The target is an acylphosphatase from Staphylococcaceae.

Target sequence: MEAKLITLTGKVQGVGFRYHTKAIADQYGIKGYAKNLTEDVEVFAQGDEPSLAQFTDAVVSGPAPLSRVADYSVESVEPDDDYTNFKTL

Starting nanobody, numbered sequentially along the chain: EVQLVESGGGVVQPGGSLRLSCAASGFTISLAALYWYRQAAGIERELIASIFSDGFTPYVKSVKGRFTISRDNSENTMYLQMNSLRAEDTGLYYCATNLGPEIPTRADLHWGQGTLVTVSS

The two are predicted to dock like this:
Amino acid sequence: MEAKLITLTGKVQGVGFRYHTKAIADQYGIKGYAKNLTEDVEVFAQGDEPSLAQFTDAVVSGPAPLSRVADYSVESVEPDDDYTNFKTL
Amino acid sequence: EVQLVESGGGVVQPGGSLRLSCAASGFTISLAALYWYRQAAGIERELIASIFSDGFTPYVKSVKGRFTISRDNSENTMYLQMNSLRAEDTGLYYCATNLGPEIPTRADLHWGQGTLVTVSS
């Protein structure tokens, strides 16, 4: 079980980003959340290493049709057992 | 058949520059999304730069402003210009493509062999 904290900048709010991110998370068994910040999106994601790597690539490539991720950061963080599914916040 | 061949890696001091090339054959790069991945020792490959078929170029923040992805369609070659190199940039650099404009699926990517970049004083 590994975890990542991903921050995404660009055209990422008001475009269905969090909902599409949840759909991808559910497909790969990823637990955590997608959360709007002031202008960015924060994604906390945990899962097995291959699934988490695939999830991360999909999210940073712009998971929603109208989204455009200009920048992103990815940080390895500690898993959080409190998440049993993937939430939009 | 589809082939990607990286070159341009080497040993460089911190603050230095390198230009990586990814020569493609078997497909037309202008119609595909192309990617640079980096793999440091003991870590999974990470996607650090992308160039989409429409020319949009997202980057991971740790390289943004220092690295520039580009392509030359007449040479069917993608590049990664790496400036202001740091020790943490050391790793094996791979180019990759899924032959389409879509989100990468690692199982479906075509990979190059990788080119080693070592940043050391």

Every structure and every effect on binding described here comes from computation, not experiment.

The first candidate makes two swaps in the binder's CDR2, F52T and D54W. F52 only grazes target S61 and R68, while D54 forms a salt bridge with R68. Introduced into this binder, the pair is predicted to be a large setback for binding. No reliable pose emerges. Losing the salt bridge may contribute, but the swaps cannot be judged separately. The starting design remains the parent, the best design so far, on which each candidate is built.

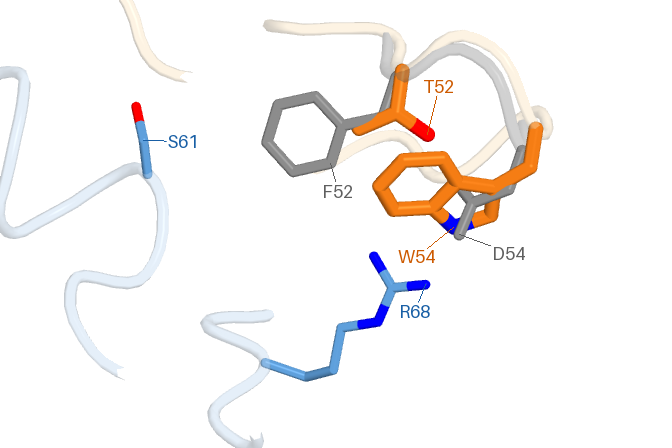
F52T and D54W laid onto the parent's pose near S61 and R68, with old side chains gray, new ones orange and target residues blue. Throughout, dashed lines are the polar contacts of just the one model drawn; a bond that most other predictions lack is treated as absent in the text.

F52K comes next, together with R106M in CDR3. F52 lies loosely against target S61 and R68; R106 rests on target A53, makes a backbone hydrogen bond with Q54 and pairs with the charge of D57. The variant's predicted affinity probably stays level with the parent's, and neither swap is kept. K52 hydrogen-bonds to the backbone of S61, while M106 packs against D57 and A58 without a salt bridge. Contacts also shift elsewhere, so gains and losses may cancel.

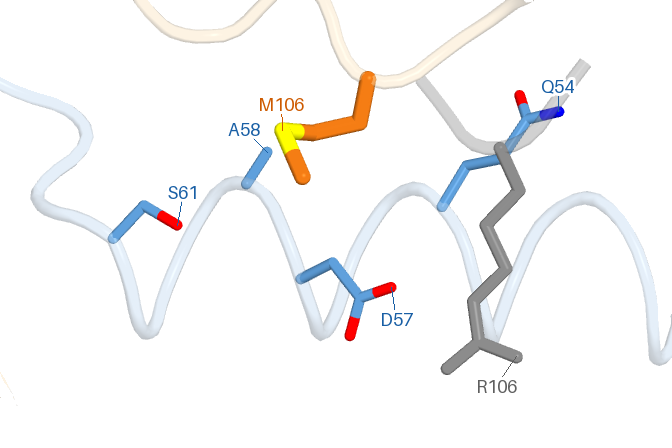
R106M near target Q54, D57, A58 and S61, with the parent laid onto the new pose.

P58V replaces a CDR2 proline that brushes target V69 and A70. This variant is expected to lose much of its affinity for the target. It cannot be placed with confidence, so no contacts explain the loss.

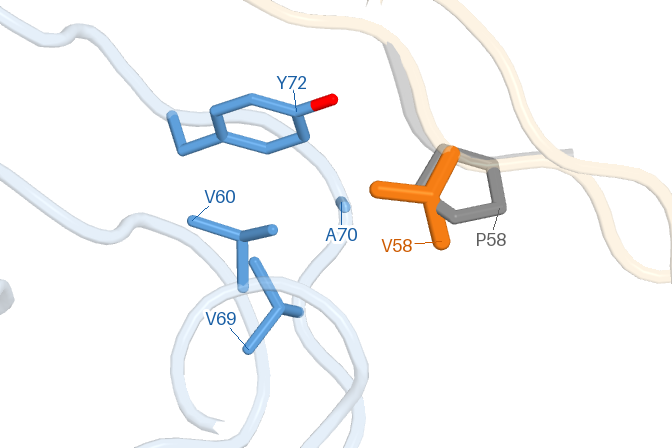
P58V laid onto the parent's pose beside target V60, V69, A70 and Y72.

T105G removes the side chain of a CDR3 threonine in faint contact with target Q54. The computed verdict on binding is much worsened. Again there is no dependable pose; glycine may make the loop too flexible.

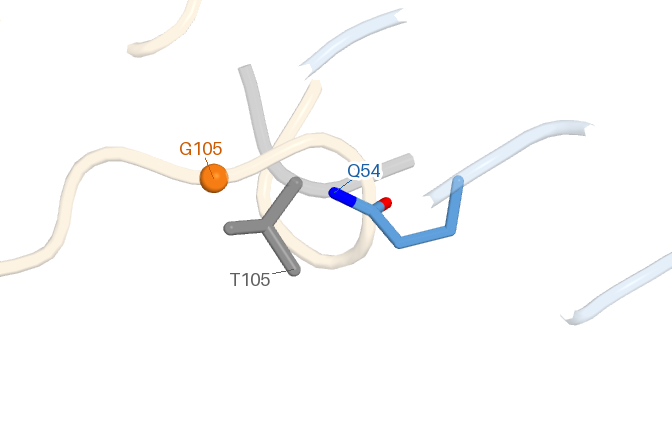
T105G laid onto the parent's pose beside target Q54.

Y59I alters a CDR2 residue whose backbone hydrogen-bonds to that of Y72, on a target strand. All told, the variant is predicted to bind far more strongly, and it becomes the parent. I59 pairs with the backbones of both A70 and Y72. In the framework, binder K61 gains a salt bridge to target D71, and binder E44 gains one to target K4, though it also nears the like charge of E2. Isoleucine favors an extended backbone, which may help the chains align in this setting.

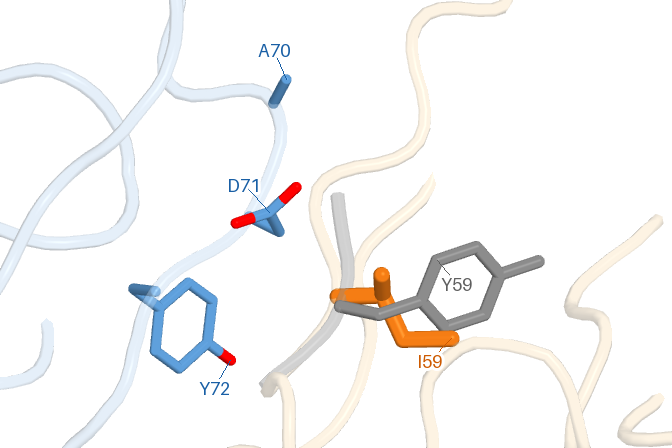
Y59I beside target A70, D71 and Y72.

I59F puts an aromatic ring back at this position, where isoleucine pairs with target A70 and Y72. The modelled binding outlook is likely negative, and I59 stays. F59 holds only the bond to Y72, and binder K61 loses contact with target S73. In this parent, the ring appears to fit the strand pairing less well.

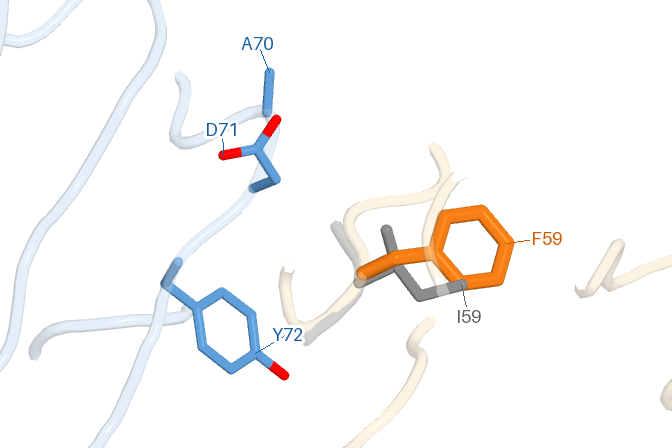
I59F beside target A70, D71 and Y72.

Y35L changes a CDR1 residue with no lasting target contact. In this binder, the swap is computed to be neutral for binding and is not retained. Leucine makes no steady contact either, which probably explains the indifference.

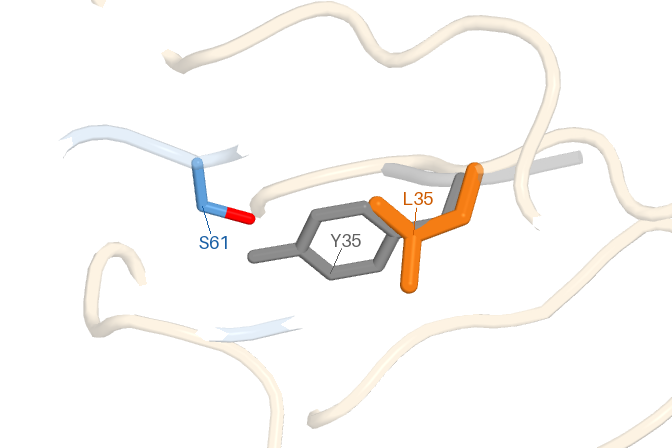
Y35L with target S61.

P58N replaces the CDR2 proline, which in this parent skims target V60, V69, A70 and Y72. The variant's modelled affinity probably rises above the parent's, and the swap is carried forward. N58 hydrogen-bonds to the backbones of target V60 and V69 and packs against A70. Its small amide seems to satisfy main-chain groups to which proline offers no partner.

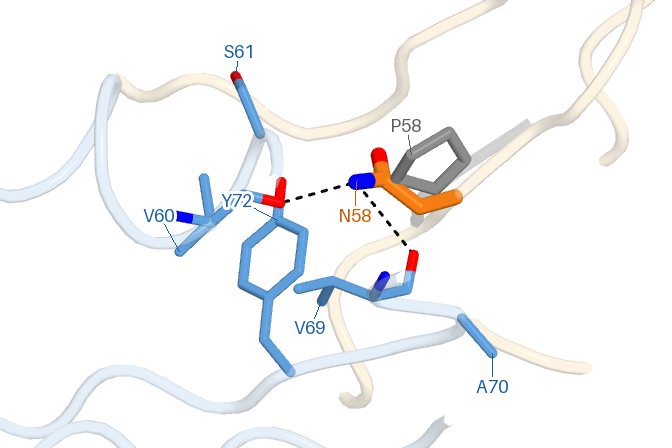
P58N among target V60, S61, V69, A70 and Y72.

F52K and I59F are now combined. In the parent, F52 leans on target S61, and I59 pairs with target A70 and Y72. The variant is expected to gain affinity, and it becomes the parent. K52 hydrogen-bonds to the S61 backbone, and F59 keeps the pairing with both A70 and Y72, although binder K61 loses a hydrogen bond to target T9 and its packing on D71 and Y72. Neighboring N58 may steady the binder's strand enough to accommodate phenylalanine while lysine adds a polar contact, but neither swap can be credited alone.

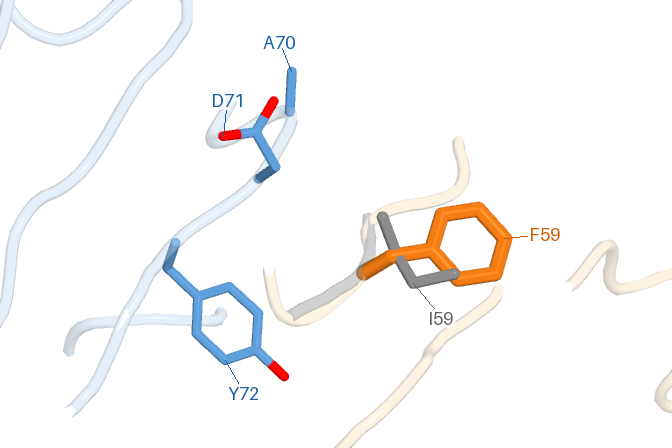
I59F beside target A70, D71 and Y72.

R106N shortens the CDR3 arginine that makes a backbone hydrogen bond with target Q54 and a salt bridge with D57. The predicted verdict is greatly worsened binding. N106 merely rests against Q54, and binder P104 also loses its backbone bond to that residue. Asparagine probably lacks the reach to hold the loop on this helix. Charge may not be the whole explanation, since the longer, uncharged methionine is tolerated alongside F52K in an earlier candidate.

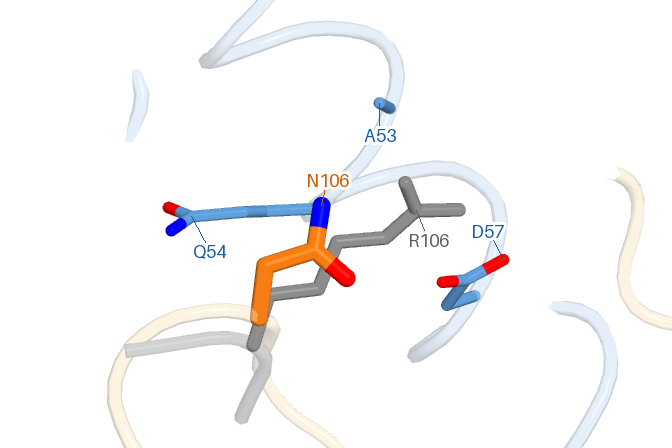
R106N beside target A53, Q54 and D57.

F56D and N58I change CDR2 together. F56 lies against target R68 and V69, while N58 bonds to the backbones of target V60 and V69 and touches A70. Overall, the variant is modelled as binding far more weakly. D56 forms a salt bridge with R68, and I58 packs against target S61, V69 and Y72, but the asparagine's hydrogen bonds vanish, as does the bond from binder F59 to A70. The new contacts seem a poor exchange, though each swap's share is unknown.

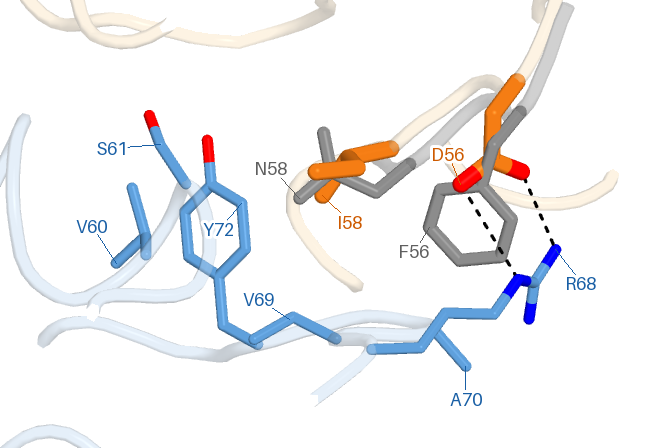
F56D and N58I among target V60, S61, R68, V69, A70 and Y72.

K52F is paired with I103V in CDR3. K52 bonds to the backbone of target S61, and I103 packs against target A58. The computed outlook for binding is likely negative. F52 and V103 both settle against S61, without the lysine's hydrogen bond. This fits a useful role for K52, although the smaller side chain at 103 could also be responsible.

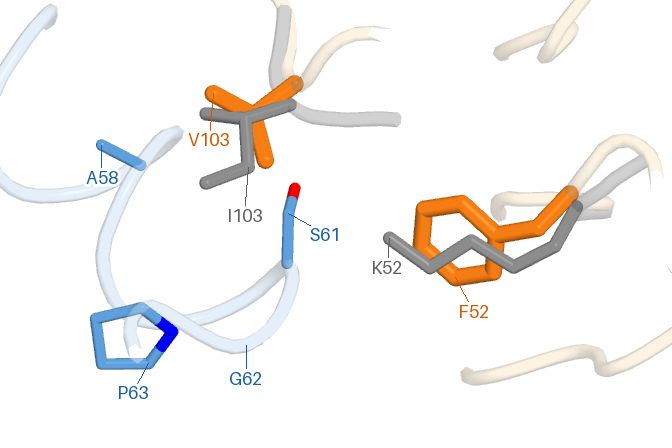
K52F and I103V near target A58, S61, G62 and P63.

N58V changes only the asparagine that bonds to target V60 and V69 and touches A70. Introduced into the parent, it is a predicted setback for binding. Valine packs against target V69 and Y72, but its side chain cannot hydrogen-bond, and binder F59 again loses its bond to A70. Asparagine thus appears both to engage the target backbone and to support the adjacent strand pairing.

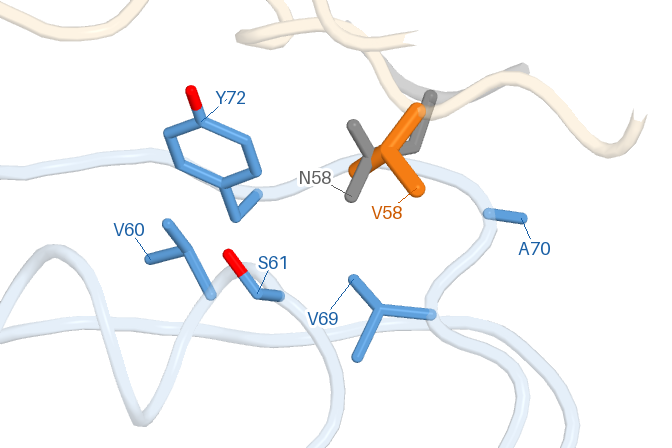
N58V among target V60, S61, V69, A70 and Y72.

T105Q lengthens the CDR3 threonine that just reaches target Q54. The variant's computed affinity probably stays level with the parent's, so threonine remains. Q105 finds a hydrogen bond to target Y28 without evident benefit, perhaps because a bond at the rim only replaces one to water.

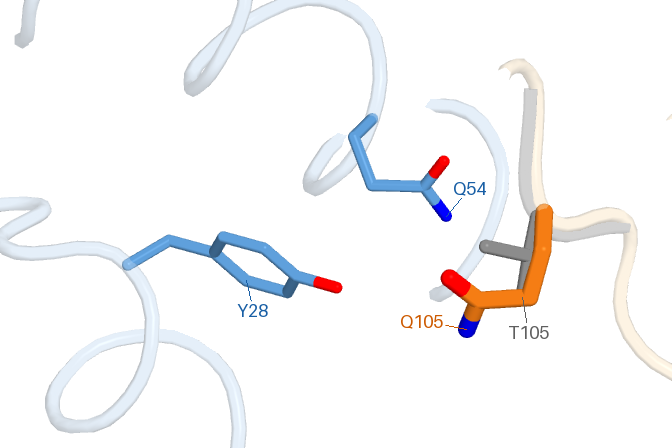
T105Q with target Y28 and Q54.

F56W enlarges the CDR2 ring that lies on target R68 and V69. The variant is expected to keep roughly the parent's affinity and is not adopted. W56 extends the packing to target K11 and A70 and hydrogen-bonds to the V69 backbone, while binder K52 gains contact with R68. The extra contacts bring no clear reward, suggesting that phenylalanine already covers the surface that matters.

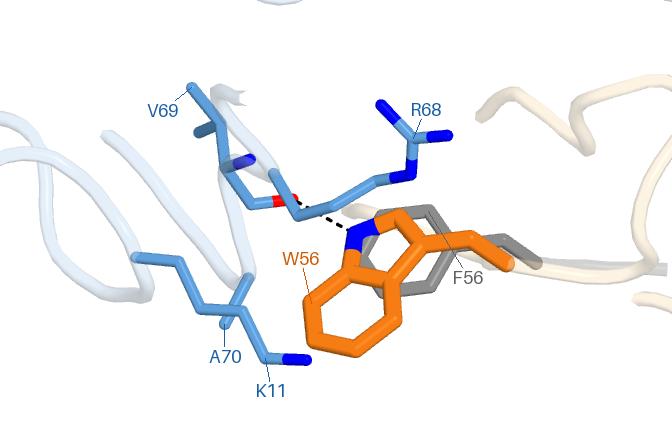
F56W against target K11, R68, V69 and A70.

D54N neutralizes the CDR2 aspartate that forms a salt bridge with target R68. Here the modelled verdict is worsened binding. N54 scarcely contacts the arginine. Because the two side chains are similar in size and shape, the lost charge is the likely cause.

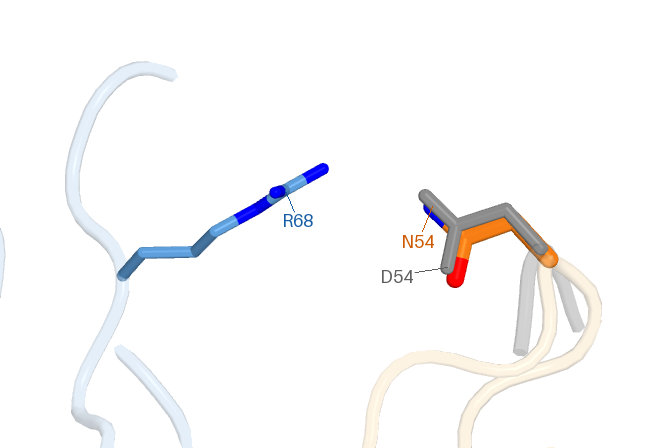
D54N beside target R68.

P104H replaces a CDR3 proline that makes a backbone hydrogen bond with target Q54 and rests on D57. All told, the variant is predicted to bind much more weakly. H104 still touches D57, but the Q54 bond is gone and binder I103 leaves target A58. Added packing by binder K61 along target D71 to S73 does not compensate. Proline probably holds the loop in a shape suited to the helix.

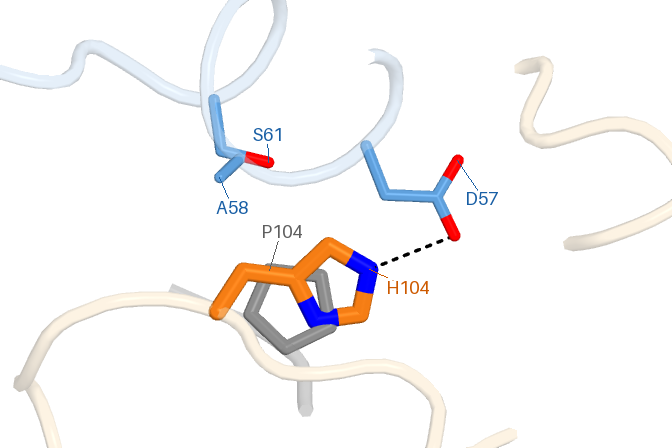
P104H near target D57, A58 and S61.

F56V puts a small branched side chain in place of the CDR2 ring covering target R68 and V69. The predicted binding outlook is likely negative, by a wide margin. V56 touches only R68. Binder D54 loses its salt bridge to that arginine, and target A70 loses both its packing with binder N58 and its backbone bond with F59. Since tryptophan is tolerated, a broad ring seems to keep these neighboring contacts in place.

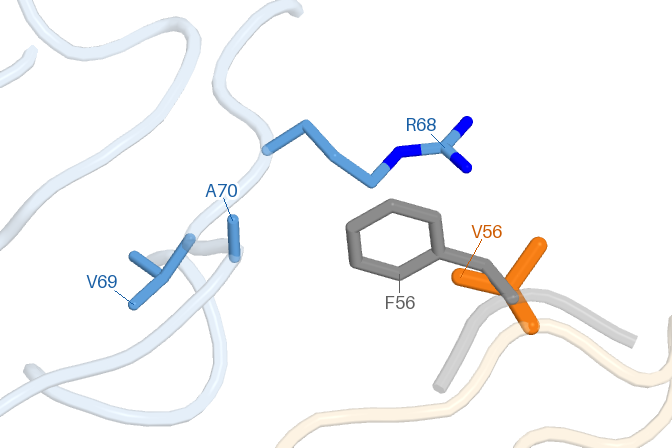
F56V beside target R68, V69 and A70.

The best design overall carries F52K, P58N and Y59F relative to the start, with position 59 passing through isoleucine. It is predicted to bind far better than the starting nanobody, and its interface is modelled with confidence.

Final sequence: EVQLVESGGGVVQPGGSLRLSCAASGFTISLAALYWYRQAAGIERELIASIKSDGFTNFVKSVKGRFTISRDNSENTMYLQMNSLRAEDTGLYYCATNLGPEIPTRADLHWGQGTLVTVSS

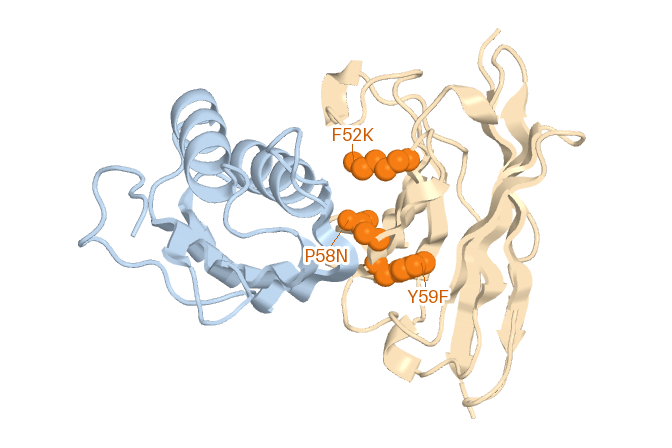
The whole final complex, with the target pale blue, the binder pale orange and side chains that differ from the start as orange spheres.

The predictions favor a binder that pairs its backbone with the target strand at A70 and Y72 and offers polar partners to the nearby main chain. That calls for asparagine at binder position 58, reaching target V60 and V69, and probably lysine at 52, reaching target S61. Position 59 depends on context: isoleucine is preferred alongside F52 and P58, while phenylalanine serves alongside K52 and N58. Target R68 is best met by a negative charge at binder 54 and an aromatic ring at 56. On the target helix, Q54 and D57 favor a rigid proline at binder 104 and a long side chain such as arginine at 106. Framework Y37 also bonds to target D57, and K61 and K64 pair with target D71, although no swap tests them.

The predictions argue against branched hydrophobic residues at binder 58, a small side chain at 56, loss of charge at 54, histidine at 104, glycine at 105 and asparagine at 106. Adding contacts through larger side chains at 56 or 105 brings no clear predicted gain.